# Reading an antibody interface on a Like-Sm protein

The target is the core of a Like-Sm ribonucleoprotein from Vulcanisaeta. The site spans part of a helix, neighbouring strands and their loops, and the binder is an antibody Fv.

Target sequence: MERPQQPMKTLQKLVGKHVTIRLKNNKVLRGVLVNYDDCMNLIIDEGEELDQKGENVVVKYGRLVIRGTQVLYITSEETMG

Starting Fv: VH: QVQLQESGPGLVKPSETLSLTCTVSGFSISSGQWHWVRQAPGKGLEWLGVIFSNGVPHYNTPFTSRLTISVDTSKNQFSLKLSSVTAADTAVYYCARMEDFSLSHWGQGTLVTVSS VL: EIVLTQSPDFQSVTPKEKVTITCRASQSVFEYLHWYQQKPDQSPKLLIKHASTLQSGIPSRFSGSGSGTDFTLTINSLEAEDAATYYCQQGVNIRPTFGQGTKLEIK

The two are predicted to dock like this:
């Protein structure tokens, strides 16, 4: 199953903003989006892994790279209602 | 395998628009990140901007008002337009492909001279 | 902006000697620091990707090391063809940045 066709316009708007990233292995990460490429490889600053409910930090990573093949979806914490 | 080639006029008059095209072969421009970098004579490398395969551009801050980067997937090309040029824009202009955050493939470069 | 500072700016070197060029980043770039060789009248050529990965076709006398903020390019037994300007580059941020360059000449 593929994601909708406009992830790059969404990512462009999210640079410098706090994001939540759900991985295909069901891990939930959050941090500041610093960079991305057209394969959805992501560089995240202040990266943290959250529990499944998204409530508690279980790991602090700092700056990390997320390979695009691991990403299920990305949401902006600033635009989540 | 992947080859990039810059083309366009080598001489541009001050205040006019510098226009270059990069033709990509051996790889589809519908994948990858496509960059422009320039180098003034005797100087270092200066990044100008990038266009992602879906048409999303990012520009270096000093150039945001003068620079347009575009892609033409049917011709496997991407292009640069830099308006209102001055002698300070005289440089060798390179197109390049970025892969895994490194500029892995470069064109041969084309000198553009801004002169009356 | 991540600033990359190379050292030295210029070095005149005897063939067969070991040459070391450093690149220091103003903040961590992890392993995403790359090295390029540019010979006169040529485009830059990627030598080392991701701090230490030697690219295909590059002689084994070239090596790279480092992570975070401090990186080194080493030429182990310099040859005359290595006379060139060397640049480091980071791609961590949307805007890639380059070091100011290190020019190597042969004595």
């Amino acid at each position: 199953m593929e994601r909708p066709q406009q992830p790059m316009k969404t990512l462009q708007k999210l640079v410098g903003k706090h994001v939540t990233i759900r991985l295909k292995n069901n891990k939930v990460l959050r941090g500041v989006l610093v960079n991305y490429d057209d394969c959805m490889n992501l560089i995240i600053d202040e990266g943290e892994e959250l529990d499944q409910k998204g409530e508690n930090v279980v790991v602090k990573y700092g700056r990390l790279v997320i390979r695009g093949t691991q990403v299920l979806y990305i949401t902006s914490e600033e635009t989540m209602g | 395998q992947v080859q990039l080639q810059e083309s366009g006029p080598g001489l541009v008059k001050p205040s006019e628009t510098l226009s270059l095209t990069c033709t990509v072969s051996g790889f589809s421009i519908s994948s990858g990140q496509w960059h422009w970098v320039r180098q003034a004579p005797g100087k270092g490398l200066e990044w100008l901007g990038v266009i992602f395969s879906n048409g999303v551009p990012h520009y270096n801050t000093p150039f945001t008002s003068r620079l347009t980067i575009s892609v033409d997937t049917s011709k496997n090309q991407f292009s640069l337009k830099l308006s209102s040029v001055t002698a300070a824009d005289t440089a060798v202009y390179y197109c390049a492909r970025m892969e895994d955050f490194s500029l892995s493939h470069w064109g041969q470069g084309t000198l553009v001279t801004v002169s009356s | 902006e991540i600033v990359l500072t190379q050292s030295p700016d210029f070095q005149s070197v005897t063939p067969k000697e070991k040459v070391t060029i450093t690149c220091r980043a103003s903040q961590s770039v992890f392993e995403y620091l790359h090295w390029y060789q540019q010979k006169p009248d040529q485009s830059p050529k990627l030598l080392i990707k991701h701090a230490s990965t030697l690219q295909s076709g590059i002689p084994s006398r070239f090596s790279g090391s480092g992570s975070g903020t401090d990186f080194t390019l080493t030429i182990n037994s310099l040859e005359a063809e290595d006379a060139a300007t060397y640049y480091c580059q980071q791609g961590v941020n949307i805007r890639p940045t380059f070091g100011q360059g290190t020019k190597l000449e042969i004595k």

All structures and changes in binding described here are computed, not measured. Antibody residues carry H: for the heavy chain or L: for the light chain, while target residues have no prefix. Numbering runs sequentially along each chain. Each variant is built on and compared with the current lead, initially the starting Fv.

## CDR-H2, CDR-H3 and the acidic patch

Problem: H:Phe52 rests against Tyr36, Asp37 and Asp38 of the target. What does H:Phe52Gln do?

Solution: Predicted binding is far weaker, with no reliable pose. The starting arrangement probably depends on ring packing that a flexible amide cannot supply.

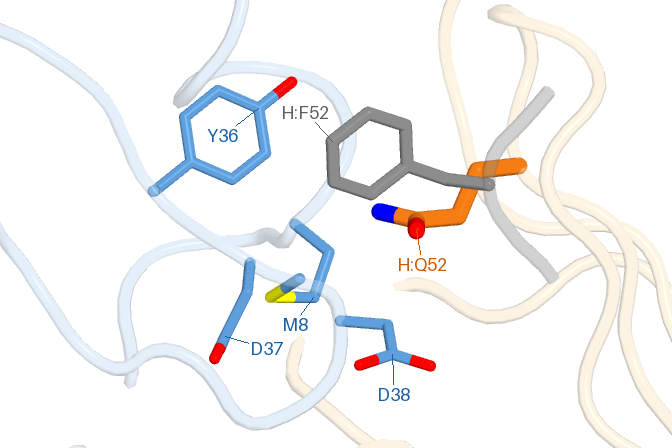
H:Phe52Gln is shown with the old side chain gray, the new one orange, and target Met8, Tyr36, Asp37 and Asp38 blue. The close-ups each come from a single predicted structure, whose polar contacts are dashed; only those that persist from model to model count as bonds in the text.

Problem: H:Phe101 contacts Asn35, Tyr36, Asn41 and Ile43, and L:Phe30 contacts Arg63. L:Asn93 touches Val34, and its backbone hydrogen-bonds to Asn35. How do H:Phe101Leu, L:Phe30Leu and L:Asn93Asp fare together?

Solution: They are predicted to be tolerated, and the current lead stays. In a different pose, H:Leu101 meets Asn41, Val65 and Arg67, L:Leu30 meets Tyr61, and L:Asp93 forms a salt bridge with Arg63. These contacts may offset those lost.

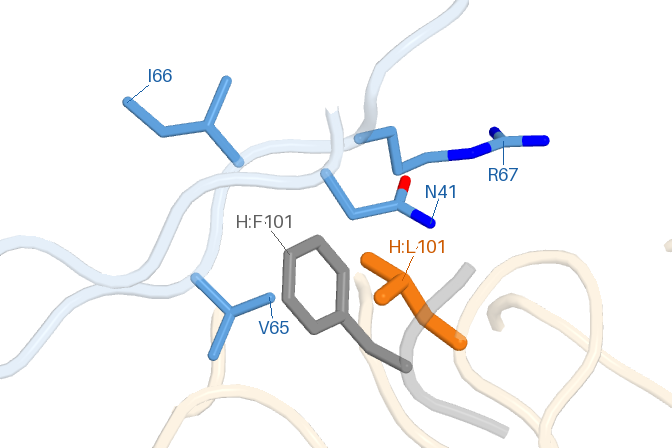
H:Phe101Leu appears in the new pose with target Asn41, Val65, Ile66 and Arg67.

Problem: H:Phe52Arg replaces the ring beside Asp37 and Asp38, while H:Asn54Phe enlarges a residue touching Met8. What follows?

Solution: The variant comes out far behind in the prediction and cannot be placed with confidence. Nearby acids apparently do not guarantee that arginine fits, though either mutation could be responsible.

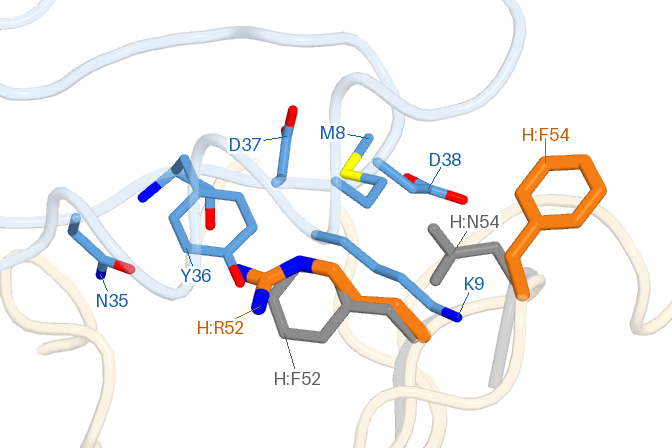
H:Phe52Arg and H:Asn54Phe are overlaid on the earlier pose near target Met8, Tyr36, Asp37 and Asp38.

Problem: H:Asn54 touches Met8, and H:His58 touches Gln12 and hydrogen-bonds to Tyr36. L:Val92 lies against Ile43 and Arg63, its backbone bonding to Asn35. What comes of H:Asn54Leu, H:His58Asn and L:Val92Ser?

Solution: Predicted affinity is much lower, and no dependable pose emerges. Losing the histidine's bond might contribute, but the effects cannot be separated.

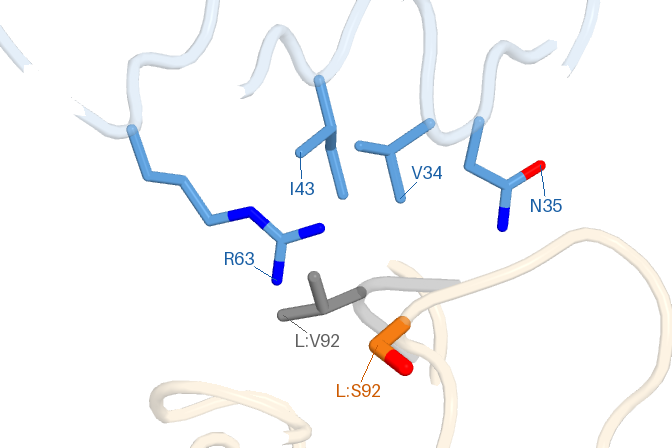
L:Val92Ser is drawn with target Val34, Asn35, Ile43 and Arg63.

Problem: H:Val56Gly removes a side chain touching Met8, Lys9 and Gln12, L:Asn93Gly removes one touching Val34, and H:Phe101Leu replaces the ring on Asn41 and Ile43. What is the net effect?

Solution: Predicted binding is about the same, so the current lead stands. H:Gly56 loses steady contact, L:Gly93 keeps the backbone bond to Asn35, and H:Leu101 lies on Asn35, Tyr36 and Asp37. New contacts from H:Asn54 to Lys13 and from H:Asp100 to the Asp38 backbone may balance the losses.

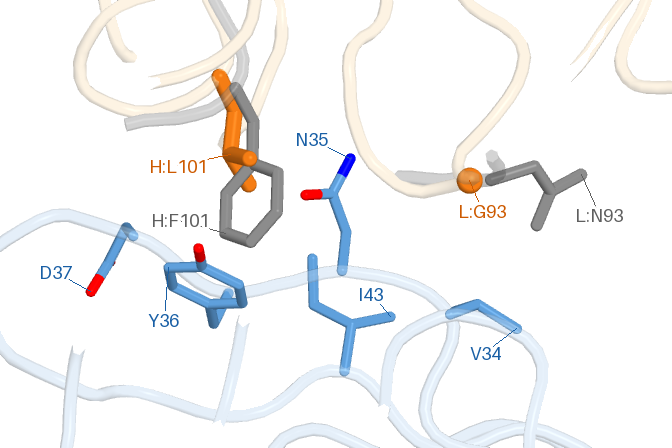
H:Phe101Leu and L:Asn93Gly appear in the new pose near target Val34, Asn35, Tyr36 and Asp37.

Problem: H:Phe52 sits against Asp37 and Asp38, and L:Phe30 against Arg63. What happens when H:Phe52Lys and L:Phe30Glu offer each patch an opposite charge?

Solution: The pair is predicted to be severely damaging, leaving the pose uncertain. Charge pairing may not repay the lost aromatic packing and the cost of stripping water from charged groups.

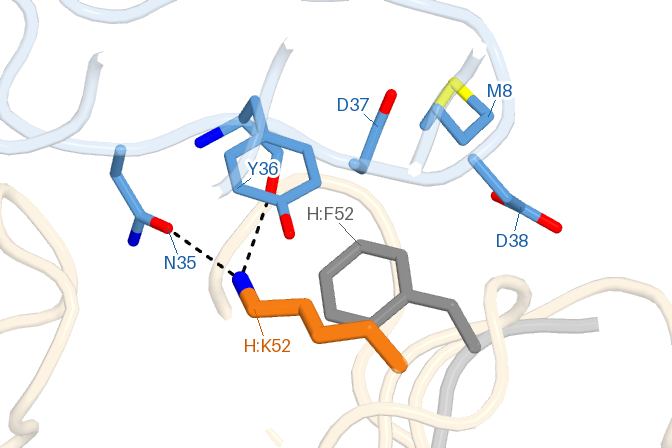
H:Phe52Lys is shown near target Tyr36, Asp37 and Asp38.

Problem: H:Asp100 forms a salt bridge with Arg67 but lies near the like-charged Asp37. How does H:Asp100Leu fare with H:Phe52Val, which shrinks the side chain on Tyr36 and the acids?

Solution: Predicted binding is much weaker, without a trustworthy pose. Valine may be too short, or leucine poorly suited to such polar surroundings.

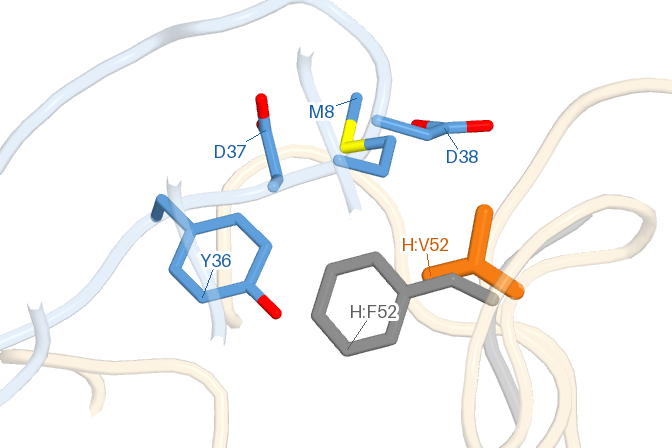
H:Phe52Val is overlaid on the earlier pose with target Met8, Tyr36, Asp37 and Asp38.

Problem: H:Phe52Gln and H:Phe101Leu replace two rings on Tyr36, and H:Asp100Ser removes the charge near Asp37 and Arg67. How does this variant compare?

Solution: It comes out ahead in the prediction and becomes the current lead. The pose shifts: H:Ser100 hydrogen-bonds to Asp38, H:Leu101 contacts Tyr36 and Asp37, and H:Gln52 only grazes Gln12. L:Glu31 now pairs with Arg67, while L:Tyr32 leaves Val65 and bonds to Asp37. Relief of charge repulsion plausibly helps. Since H:Phe52Gln alone is predicted to be very damaging, its effect appears to depend on its companions.

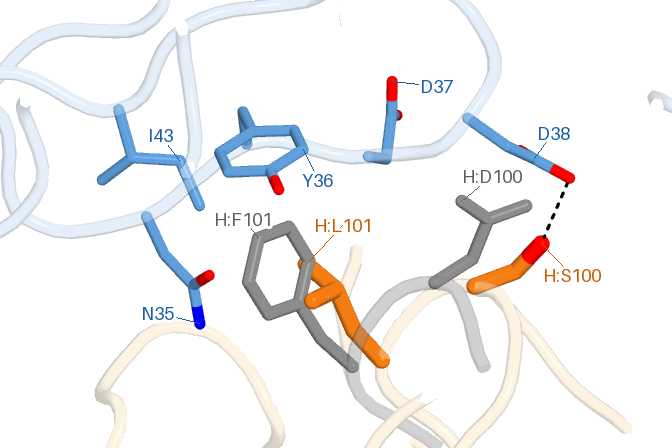
H:Phe101Leu and H:Asp100Ser appear in the new pose near target Tyr36, Asp37 and Asp38.

## The light-chain loops and the target's arginines

Problem: L:Val92 now touches Ile43 and bonds through its backbone to Asn35. What does L:Val92Ser do alone?

Solution: Predicted affinity is higher, and the mutation joins the current lead. L:Ser92 and the L:Ser28 backbone hydrogen-bond to Arg63, L:Phe30 reaches Ile43, and L:Ile94 gains a backbone-to-backbone bond with Val34. A small hydroxyl-bearing side chain probably suits the arginine and lets neighbouring residues settle.

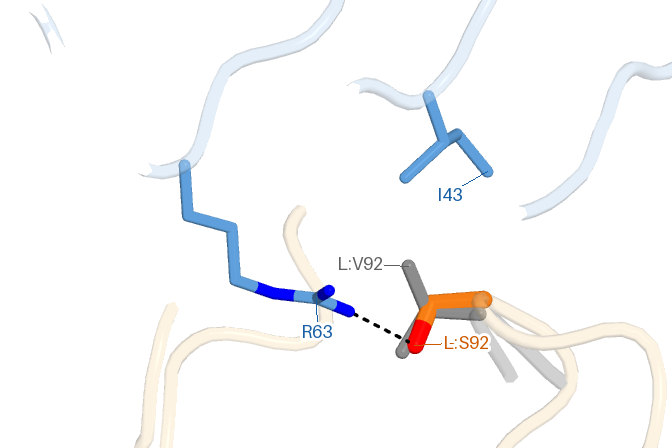
L:Val92Ser is drawn with target Ile43 and Arg63.

Problem: H:Gln52 brushes Gln12 and Tyr36, H:Ser102 has no stable target contact, and L:Glu31 pairs with Arg67. What results from H:Gln52Lys, H:Ser102Ala and L:Glu31Asn?

Solution: Predicted binding is weaker. H:Lys52 remains marginal, neither H:Ala102 nor L:Asn31 steadily engages the target, and L:Ile94 loses Val15. The missing salt bridge is a likely cause, though it is not tested alone.

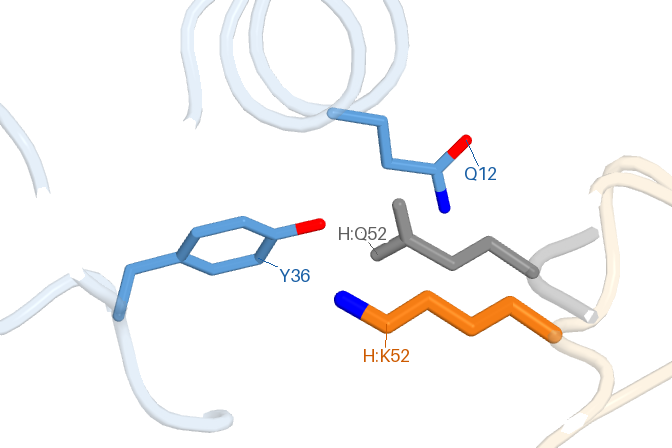
H:Gln52Lys is shown beside target Gln12 and Tyr36.

Problem: L:Phe30 covers Ile43, Arg63, Leu64 and Val65. L:Tyr32 bonds to Asp37 and touches Ile43, while L:Asn93 touches Val34 and bonds to Asn35 and Arg63. How do L:Phe30Leu, L:Tyr32Lys and L:Asn93Arg fare?

Solution: Together they are predicted to be highly damaging, and no convincing pose is found. Removing two rings while adding positive charge near Arg63 may undermine this side of the interface.

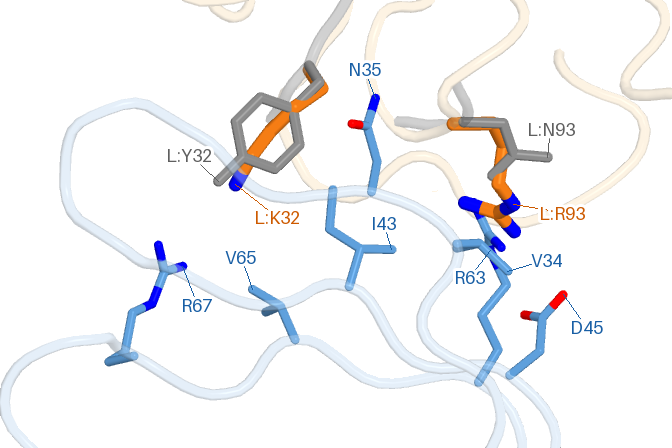
L:Asn93Arg and L:Tyr32Lys are overlaid on the earlier pose near target Val34, Asn35, Ile43 and Arg63.

Problem: H:Gln52 lightly contacts Gln12 and Tyr36, L:Glu31 pairs with Arg67, and L:Ile94 rests on Val15 and bonds to the Val34 backbone. What do H:Gln52Tyr, L:Glu31Tyr and L:Ile94Lys do?

Solution: The variant falls far behind in the prediction, with its placement unresolved. Losing the salt bridge and putting a charge against Val15 are both plausible costs.

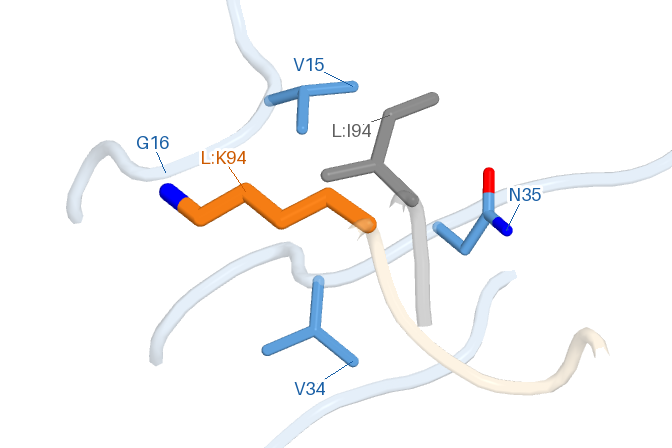
L:Ile94Lys is overlaid on the earlier pose with target Val15, Gly16, Val34 and Asn35.

Problem: H:Gln52 skims Gln12 and Tyr36, H:Ser104 makes no lasting target contact, and L:Ser92 bonds to Arg63. What follows from H:Gln52Lys, H:Ser104Gly and L:Ser92Phe?

Solution: Predicted affinity is far lower, and the model settles on no clear pose. Phenylalanine lacks serine's hydroxyl and may crowd Arg63, although the heavy-chain mutations could also contribute.

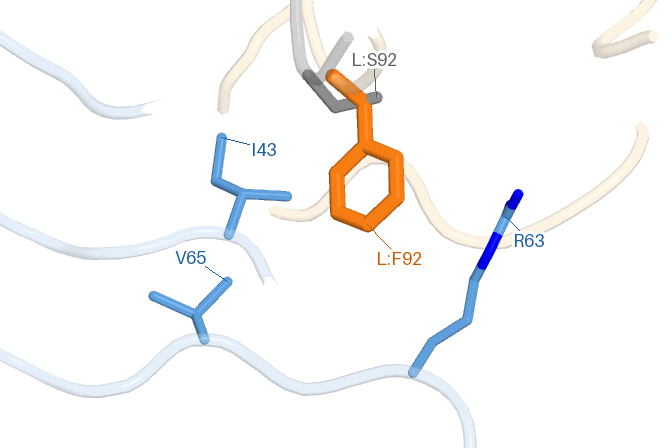
L:Ser92Phe is drawn with target Ile43, Arg63 and Val65.

## Around the Asn35 strand and the helix

Problem: H:His58 has no consistent contact in the current lead, and H:Leu101 touches Asp37. How does H:His58Phe with H:Leu101Ile compare?

Solution: Much weaker binding is predicted, with no reliable structure. The sparse contacts of the old residues do not explain so large a loss.

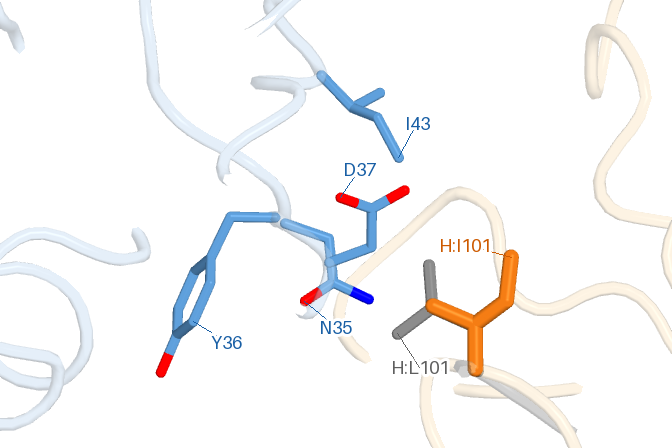
H:Leu101Ile is overlaid on the earlier pose with target Asn35, Tyr36, Asp37 and Ile43.

Problem: L:Asn93 touches Val34 and hydrogen-bonds to Arg63 and, through its backbone, Asn35. What does the extra methylene of L:Asn93Gln do?

Solution: It is predicted to be severely damaging. Only the backbone bond to Asn35 survives, suggesting that the longer amide fits this pose poorly. Aspartate and glycine are tolerated here in combinations built on the starting Fv, so the constraint may depend on context.

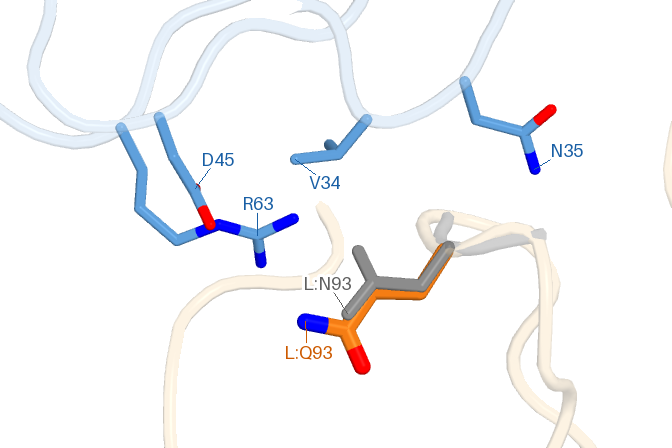
L:Asn93Gln is shown with target Val34, Asn35, Asp45 and Arg63.

Problem: H:Asn54 now touches Gln12, and H:Leu101 touches Asp37. What is the effect of H:Asn54Ser with H:Leu101Phe?

Solution: The pair is predicted to be advantageous and enters the current lead. H:Ser54 contacts Lys9 and hydrogen-bonds to Gln12 through side chain and backbone. H:Phe101 spreads across Asn35, Tyr36, Asp37, Asn41 and Ile43, and H:Gln33 bonds to Asn35 and the Tyr36 backbone. L:Phe30 loses Ile43 and L:Tyr32 loses Asp37. Broader packing and the new bonds probably outweigh these losses, but neither mutation can take sole credit.

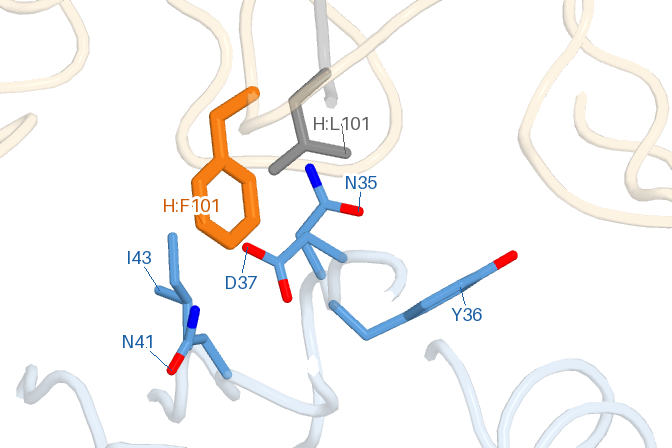
H:Leu101Phe is drawn with target Asn35, Tyr36, Asp37, Asn41 and Ile43.

## The whole interface

The best design overall carries H:Phe52Gln, H:Asn54Ser, H:Asp100Ser and L:Val92Ser, with H:Phe101 restored. Its predicted binding is far stronger than that of the starting Fv, and its interface is modelled with confidence.

Final Fv: VH: QVQLQESGPGLVKPSETLSLTCTVSGFSISSGQWHWVRQAPGKGLEWLGVIQSSGVPHYNTPFTSRLTISVDTSKNQFSLKLSSVTAADTAVYYCARMESFSLSHWGQGTLVTVSS VL: EIVLTQSPDFQSVTPKEKVTITCRASQSVFEYLHWYQQKPDQSPKLLIKHASTLQSGIPSRFSGSGSGTDFTLTINSLEAEDAATYYCQQGSNIRPTFGQGTKLEIK

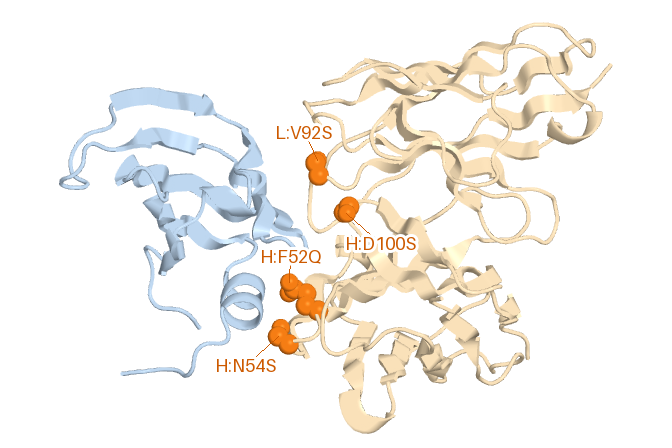
The final complex shows the target in pale blue and the binder in pale orange, with side chains that differ from the start as orange spheres.

On the heavy chain, the predictions favor an aromatic H:Phe101 across the Asn35 and Ile43 surface, although leucine serves in some combinations. Around it they favor neutral polar residues: H:Gln33 facing Asn35 and Tyr36, H:Gln52, H:Ser53 and H:Ser54 bonding to Gln12, and serine at H:100. H:Arg97 supplies a positive partner for Asp38.

On the light chain, they favor short polar L:Ser92 and L:Asn93 at Arg63, with CDR-L3 backbone bonds to Val34 and Asn35. Hydrophobic packing comes from L:Phe30 on Leu64 and Val65, L:Tyr32 on Ile43, and L:Ile94 on Val15.

The predictions argue against lengthening L:Asn93. Less certainly, because these mutations come in groups, they disfavor bulk at L:92, replacing L:Glu31, and positive charge at H:52, L:32, L:93 or L:94. They support giving up the ring at H:52 only alongside suitable changes in CDR-H3.